# A helical minibinder against a mycobacterial STAS domain

An arginine stands out from a helix of the target, a STAS domain-containing protein from Mycobacteriaceae, offering both a positive charge and a long side chain to pack against. Alanine, valine and serine residues lie beside it, and nearby loops carry a tyrosine and several acidic groups.

Target sequence: MTTPLTVQTRREEDTVVLEAVGEIDASNVSRFAEALDTATSQATDKLVVDLSAVEYLDSAAINVLVPHAESLHIVANPLLLRAFQVSGLAALARIDEAARDGNH

Starting binder, 82 residues: MSLEEELEELAEELRDLEREIRERASGRQAAFIFNEMGFVFSYIRSVRDDVSEEDIRILRRLVAGAKETGRRTLREVERERQ

Co-folded model of the target and the binder:
């Protein structure tokens, strides 16, 4: 049984956005890695990785992100920030916290 | 059980796993699990003075994952010896 994960790539004008929803762990990380590799090849500058709807990730996911880090702009669910800090990814990638409140 | 006691219990589980892997696997065989455990230990260190229930829930998931990876590693070690 694999952990639920949806990944999609979209283009917003000149920006490629990889969006993930769910949880990323060893059971599904290969799908995330393939999508990330493809999306980085499509990006002309930085790739936006939208993890605002990801509620859990582990070192397998971190290890997939690290080789690309300098080319990534990550939009992170606040729950993920500590993992990015302790792994050192926050020093390599641009990371912005996703807005969590419903303020309009 | 207090959150600090739960945190120390999780750390001890990781130390036990680390010891078992070091006794039975070569560095090459264990590279992936050692990387995973290193991340979890770093997470534990980062929350030690201010651990929350959310931290504990995440860490339980991380420790369970590490233990599963460790079991898989040790099974592969035994297969390579046969």
């Amino acid at each position: 049984m694999t952990t639920p994960l949806t990944v999609q790539t979209r283009r917003e004008e000149d920006t490629v956005v990889l969006e993930a929803v769910g949880e990323i762990d060893a059971s599904n990380v290969s799908r995330f890695a393939e999508a990330l590799d493809t999306a980085t090849s499509q990006a002309t500058d930085k790739l936006v990785v939208d993890l605002s709807a990801v509620e859990y990730l582990d070192s397998a996911a971190i290890n997939v992100l690290v080789p690309h880090a300098e080319s990534l702009h990550i939009v992170a669910n606040p729950l993920l920030l500590r993992a990015f800090q302790v792994s050192g990814l926050a020093a390599l990638a641009r990371i912005d916290e996703a807005a969590r409140d419903g303020n309009h | 059980m207090s959150l600090e006691e739960e945190l120390e219990e999780l750390a001890e589980e990781l130390r036990d796993l680390e010891r078992e892997i070091r006794e039975r696997a070569s560095g090459r065989q264990a590279a992936f699990i050692f990387n995973e455990m290193g991340f979890v230990f770093s997470y534990i260190r980062s929350v030690r003075d201010d651990v929350s229930e959310e931290d504990i829930r995440i860490l339980r998931r991380l420790v369970a994952g590490a233990k599963e990876t460790g079991r898989r590693t040790l099974r592969e070690v035994e297969r390579e010896r046969q």

All structures and outcomes here come from calculation, and none is measured in an experiment.

The arginine is target R82, and the binder faces the site with its second and third helices. Each candidate makes one change to the baseline, meaning the best design so far, and is compared with it.

## The contact faces of helices 2 and 3

Candidate 1 is F39L, on binder helix 2, where the phenylalanine rests against target D58, S59, A83, V86 and S87. Predicted binding is far weaker. The binder can no longer be placed with confidence, so there are no new contacts to read. Leucine is still hydrophobic, but it probably cannot span this patch as the broad ring does.

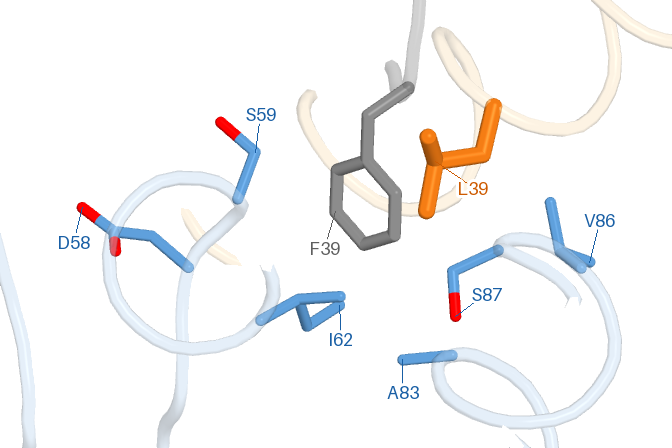
F39L, with the old side chain in gray, the new one in orange, and target D58, S59, I62, A83, V86 and S87 in blue. Here and below, any dashes link polar atoms that lie close in one sampled model; the text follows the consensus of the predictions, so the two can differ.

Candidate 2, E36Q, neutralizes a helix 2 glutamate that lies close to another negative charge, target D58. The calculation strongly disfavors it and finds no reliable bound arrangement. Relieving a repulsion would ordinarily be expected to help, so the contacts do not explain this result.

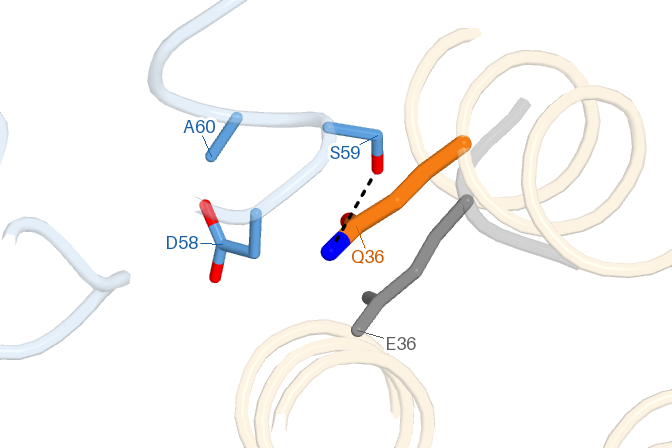
E36Q beside target D58, S59 and A60.

On helix 3, binder L62 lies against target Y56 and D58, and candidate 3 swaps it for its isomer with L62I. Predicted binding is much weaker, and the geometry of the complex becomes uncertain. Isoleucine branches next to the backbone, which may both spoil the fit and suit the helix less well.

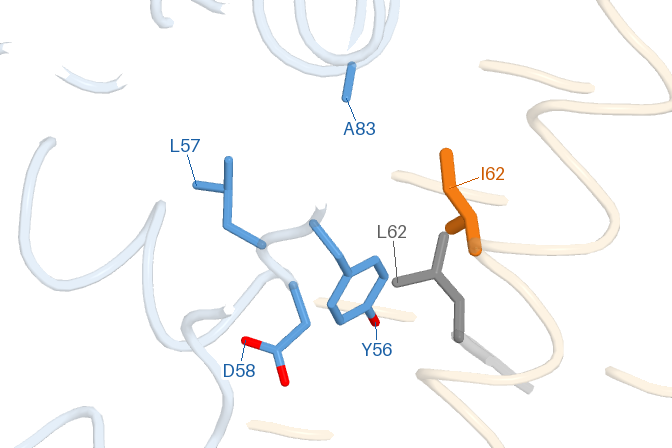
L62I with target Y56, L57, D58 and A83.

Candidate 4 makes Y43L on helix 2, replacing a ring that leans on target R82 and A83. This change is heavily disfavored by the calculation, with no dependable model of the complex. An aromatic face can lie along an arginine and attract its charge, an interaction that leucine would forfeit.

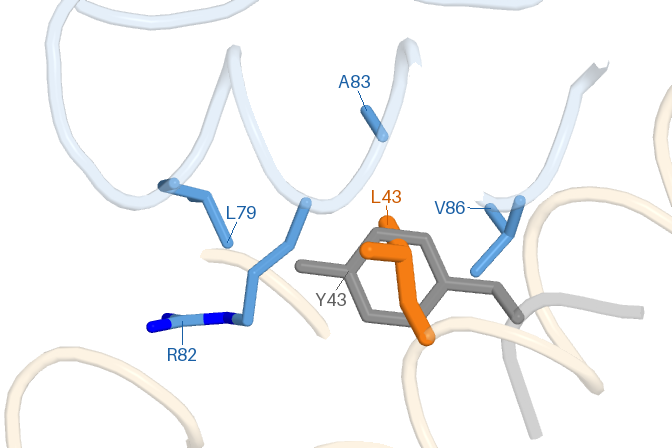
Y43L among target L79, R82, A83 and V86.

## Along helix 2

Candidate 5 is F32P, at a helix 2 phenylalanine that makes no consistent contact with the target. Predicted binding is stronger, and F32P enters the baseline. The proline makes no lasting contact either, so the gain has no direct explanation at the interface. Proline restricts the backbone and might settle the way this part of the helix is presented.

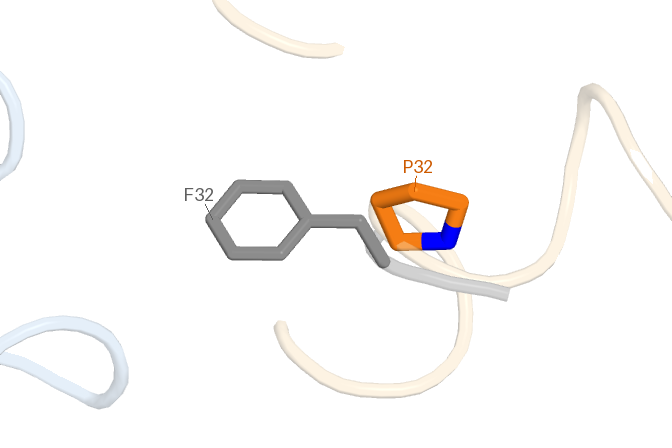
F32P, with no target residue near enough to be drawn.

Candidate 6, Y43Q, puts a polar amide in place of the binder ring that covers target R82 and A83. The calculation disfavors it by a wide margin and cannot settle on a placement. Glutamine can form hydrogen bonds as tyrosine can, but that apparently does not replace a large, flat packing surface.

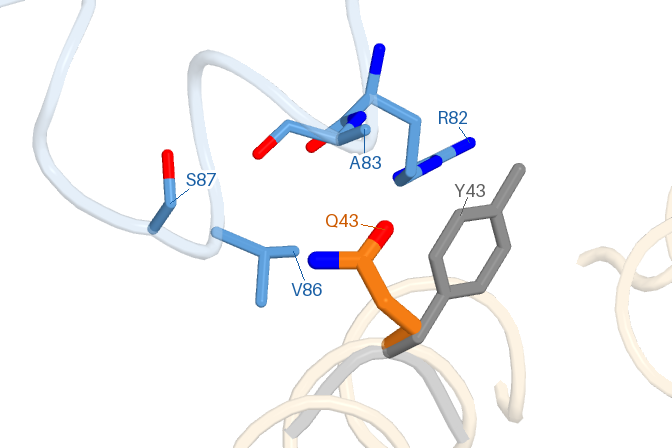
Y43Q laid onto the earlier design's pose, with target R82, A83, V86 and S87.

Binder S46 is linked to target R82 by a backbone hydrogen bond, and candidate 7 changes it with S46N. Predicted binding is weaker. The asparagine hydrogen-bonds to R82 and touches target V86, while binder D55 gains packing and a salt bridge with R82 relative to the baseline. These additions do not account for the loss, though the larger side chain may be awkward to accommodate.

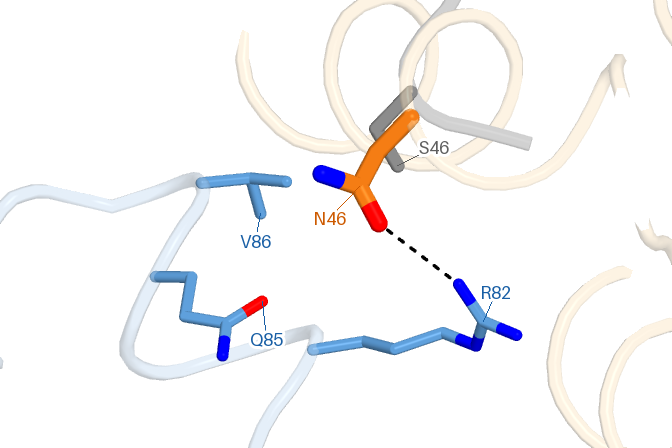
S46N next to target R82, Q85 and V86.

In candidate 8, Y43M offers a flexible hydrophobic chain where the tyrosine meets target R82 and A83. It is strongly disfavored by the calculation. Methionine keeps those partners and also reaches target V86, so touching the same residues is evidently not enough. The rigidity and aromatic character of the ring are likely what count.

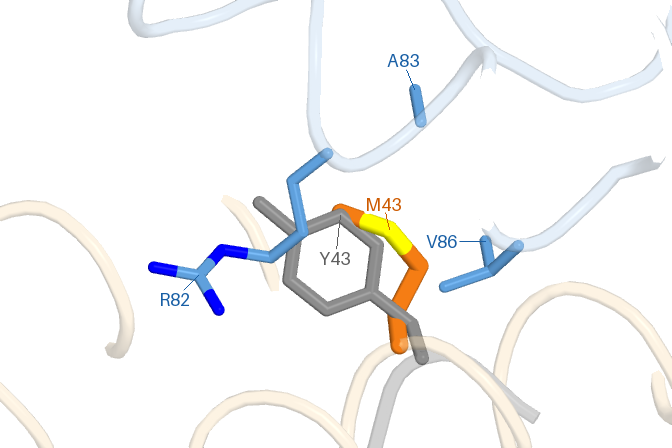
Y43M against target R82, A83 and V86.

Candidate 9, N35V, replaces a binder asparagine that hydrogen-bonds to target N63. The result is far weaker predicted binding. Valine has no polar group in its side chain and finds no steady partner on the target. Loss of the hydrogen bond is the simplest reading, with valine's modest helix preference a possible factor.

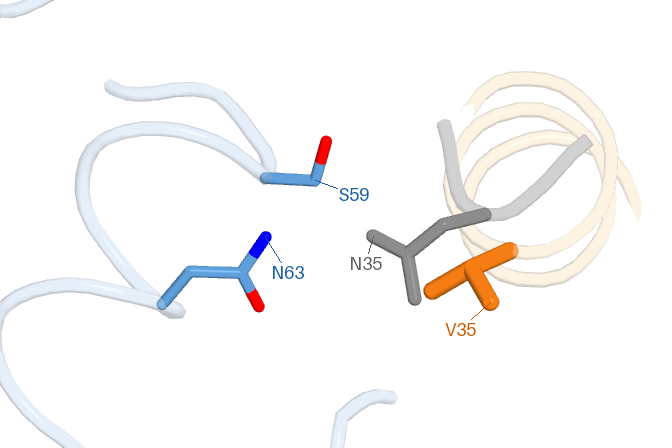
N35V near target S59 and N63.

## The middle of the interface

Candidate 10 is L62W, placing a bulky indole where the helix 3 leucine meets target Y56 and D58. The calculation strongly disfavors it. Tryptophan keeps those contacts, adds target S59 and A83, and hydrogen-bonds to the backbone of target L57, but the binder shifts. Binder E36 now touches target S59 and A60, while binder F39 gains target I62 and loses S59, A83 and V86. The indole seems to win its contacts by displacing the phenylalanine.

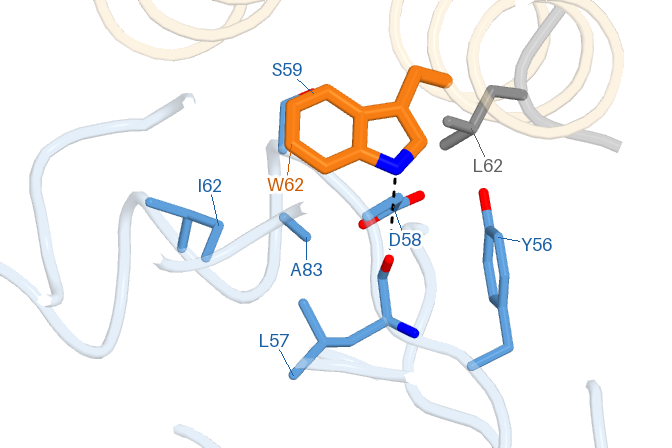
L62W with target Y56, L57, D58, S59, I62 and A83.

Binder S42, on helix 2, only grazes target V86, and candidate 11 makes it larger and hydrophobic with S42V. Predicted binding comes out much weaker. The valine does pack against V86, but binder F39 loses target S87 and binder S46 loses its backbone hydrogen bond with target R82. The extra bulk may prop the helix away from the surface.

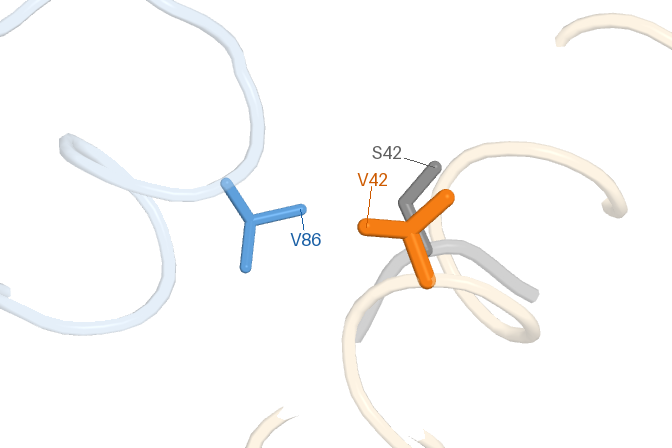
S42V facing target V86.

## Around the aromatic rings of target and binder

Candidate 12, R61I, replaces a helix 3 arginine that forms salt bridges with target E23 and D25 and lies against target Y56. The change is sharply disfavored by the calculation, leaving no trustworthy placement. A short, uncharged side chain cannot pair with those loop carboxylates, which probably explains the loss.

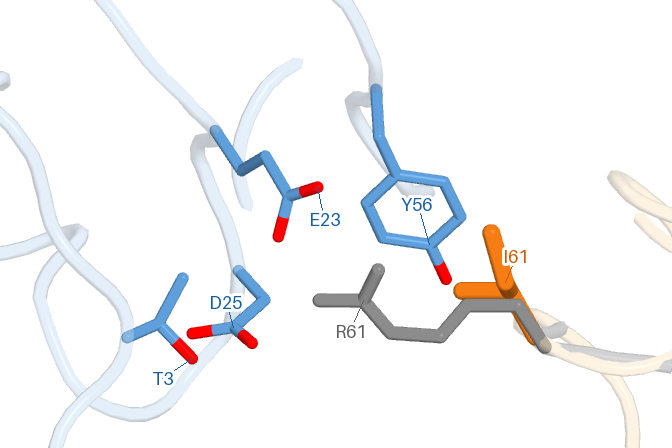
R61I superimposed on the earlier design's pose, with target T3, E23, D25 and Y56.

Candidate 13 is Y43I, again at the binder tyrosine resting on target R82 and A83. Predicted binding is far weaker, and the complex is poorly defined. Isoleucine thus joins leucine, glutamine and methionine. These differ in shape and polarity but all lack the phenolic ring, which suggests that the position depends on it.

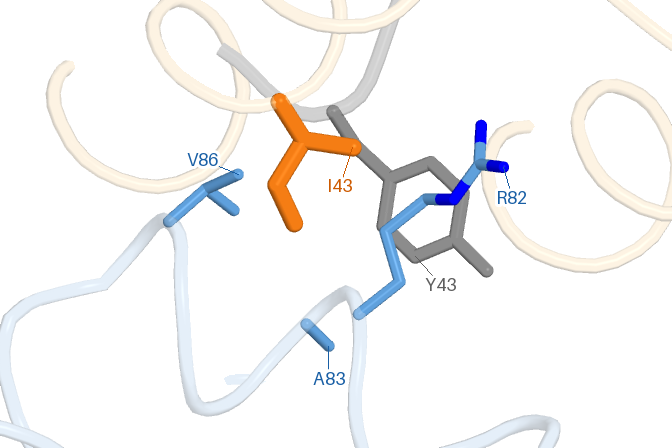
Y43I alongside target R82, A83 and V86.

Candidate 14 repeats F39L, now on the baseline carrying P32, where the ring still contacts target D58, S59, A83, V86 and S87. The calculation again disfavors it heavily and yields no convincing complex. Whatever the proline contributes, it does not seem to make up for the smaller side chain.

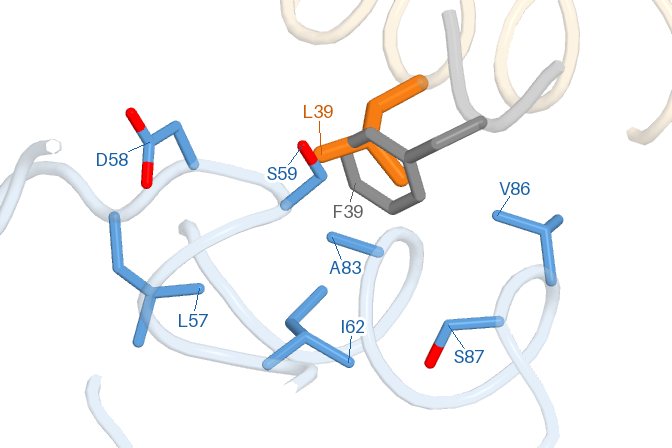
F39L amid target L57, D58, S59, I62, A83, V86 and S87.

Binder I58, on helix 3, makes only glancing contact with target Y56 and L79, and candidate 15 gives it a charge with I58K. Predicted binding is much weaker, with no well-defined position for the binder. Lysine may be costly to bury among these largely nonpolar neighbors. Light contact does not mean that a position accepts any side chain.

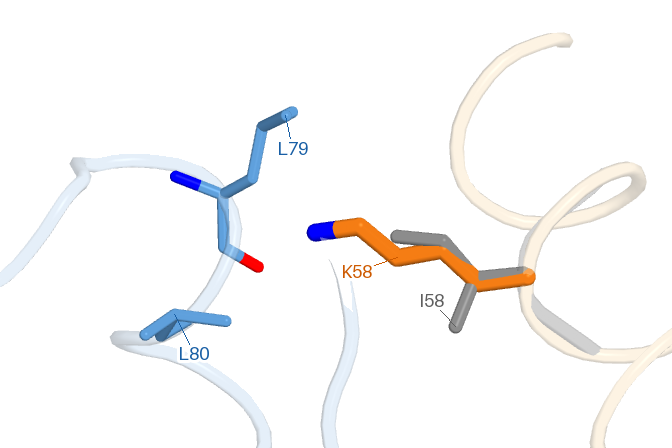
I58K overlaid on the earlier design's pose, with target L79 and L80.

## The target helix bearing R82

Candidate 16, V47A, trims a helix 2 valine that sits against target R82. It is favored by the calculation, and the baseline becomes F32P+V47A. Alanine still touches R82, and binder D50 and D55 now form salt bridges with it, the D55 pairing being one also seen in the starting design. Binder F39 additionally reaches target I62. The smaller, helix-friendly residue plausibly gives the arginine room to meet these carboxylates.

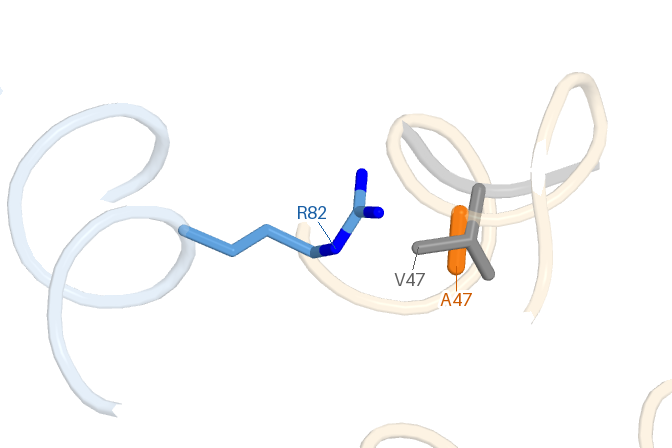
V47A beside target R82.

Candidate 17 applies F39L to this new baseline, in which the ring covers target D58, S59, I62, A83, V86 and S87. Predicted binding is weaker. This time the complex can be read, and leucine touches only S59 and S87, supporting the idea that it is too small for the patch. The salt bridges around target R82 may be what softens the loss.

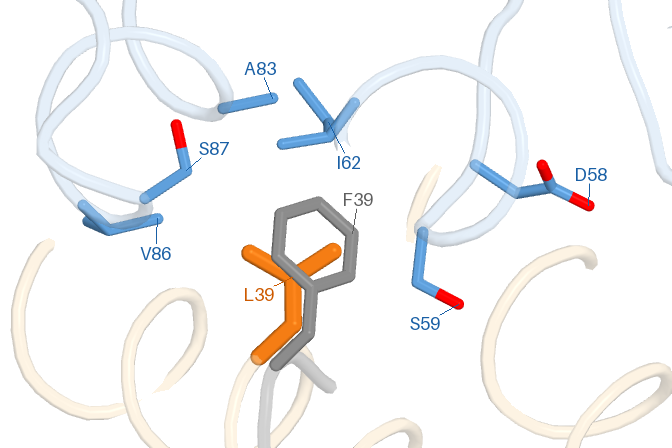
F39L with target D58, S59, I62, A83, V86 and S87.

## Loops of the target and binder

In candidate 18, R61Q substitutes a neutral polar chain for the binder arginine that pairs with target E23 and D25 and rests on Y56. The calculation disfavors it strongly, and no reliable docking emerges. Since neither glutamine nor isoleucine serves here, the position probably needs arginine's charge, its reach, or both.

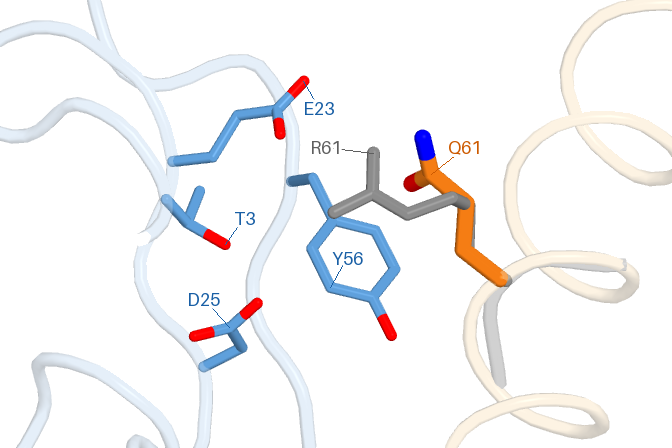
R61Q placed on the earlier design's pose, with target T3, E23, D25 and Y56.

Candidate 19, S26T, adds a methyl group to a binder loop residue that has no persistent contact with the target. Predicted binding is essentially unchanged, and the baseline keeps its serine. Threonine has no steady partner either, as fits a conservative change outside the contact surface.

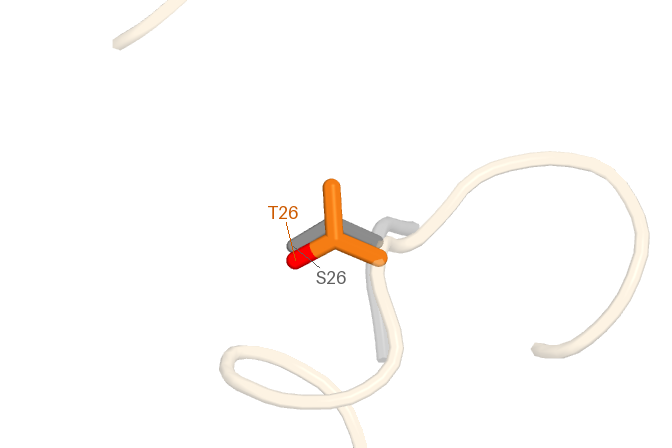
S26T, with no target residue close enough to appear.

## What the target asks of a binder

The best design overall is F32P+V47A. Its predicted binding is far stronger than that of the starting design, and its interface is modelled with confidence.

Final sequence: MSLEEELEELAEELRDLEREIRERASGRQAAPIFNEMGFVFSYIRSARDDVSEEDIRILRRLVAGAKETGRRTLREVERERQ

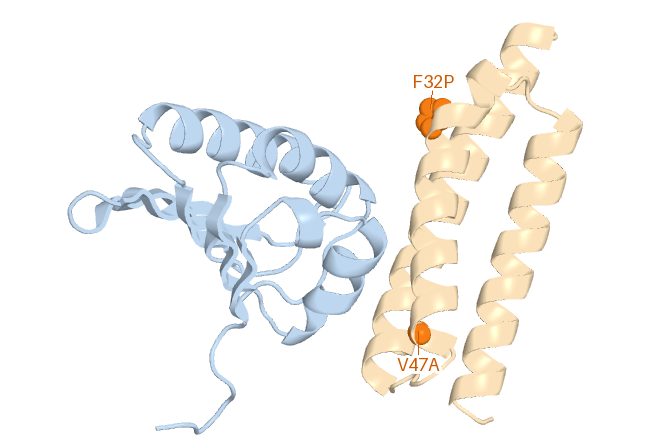
The whole final complex, with the target in pale blue, the binder in pale orange, and the side chains changed by F32P+V47A as orange spheres.

The predictions favor aromatic residues at the heart of helix 2. Binder F39 spreads over target D58, S59, I62, A83, V86 and S87, and binder Y43 lies on target R82 and A83. Around R82 they favor small binder residues, S46 and A47, with acidic D50 and D55 available to pair with its charge.

On helix 3, the preferred binder has a long, positive R61 for target E23 and D25, and medium-sized hydrophobic I58 and L62 against target Y56. Binder E54 touches target L79 but is untested. Elsewhere on helix 2, the calculation favors a small S42 and a hydrogen-bonding residue at N35, along with P32 and E36 for reasons the contacts leave open.

The changes to avoid, according to these predictions, are replacing either interface ring with a non-aromatic chain, neutralizing binder positions 36 or 61, putting lysine at 58, and adding bulk at 42, 46 or 62, where even an isomer of L62 is disfavored. Several disfavored candidates gain contacts, so a new side chain is best judged by what happens to its neighbors as well as by what it touches itself.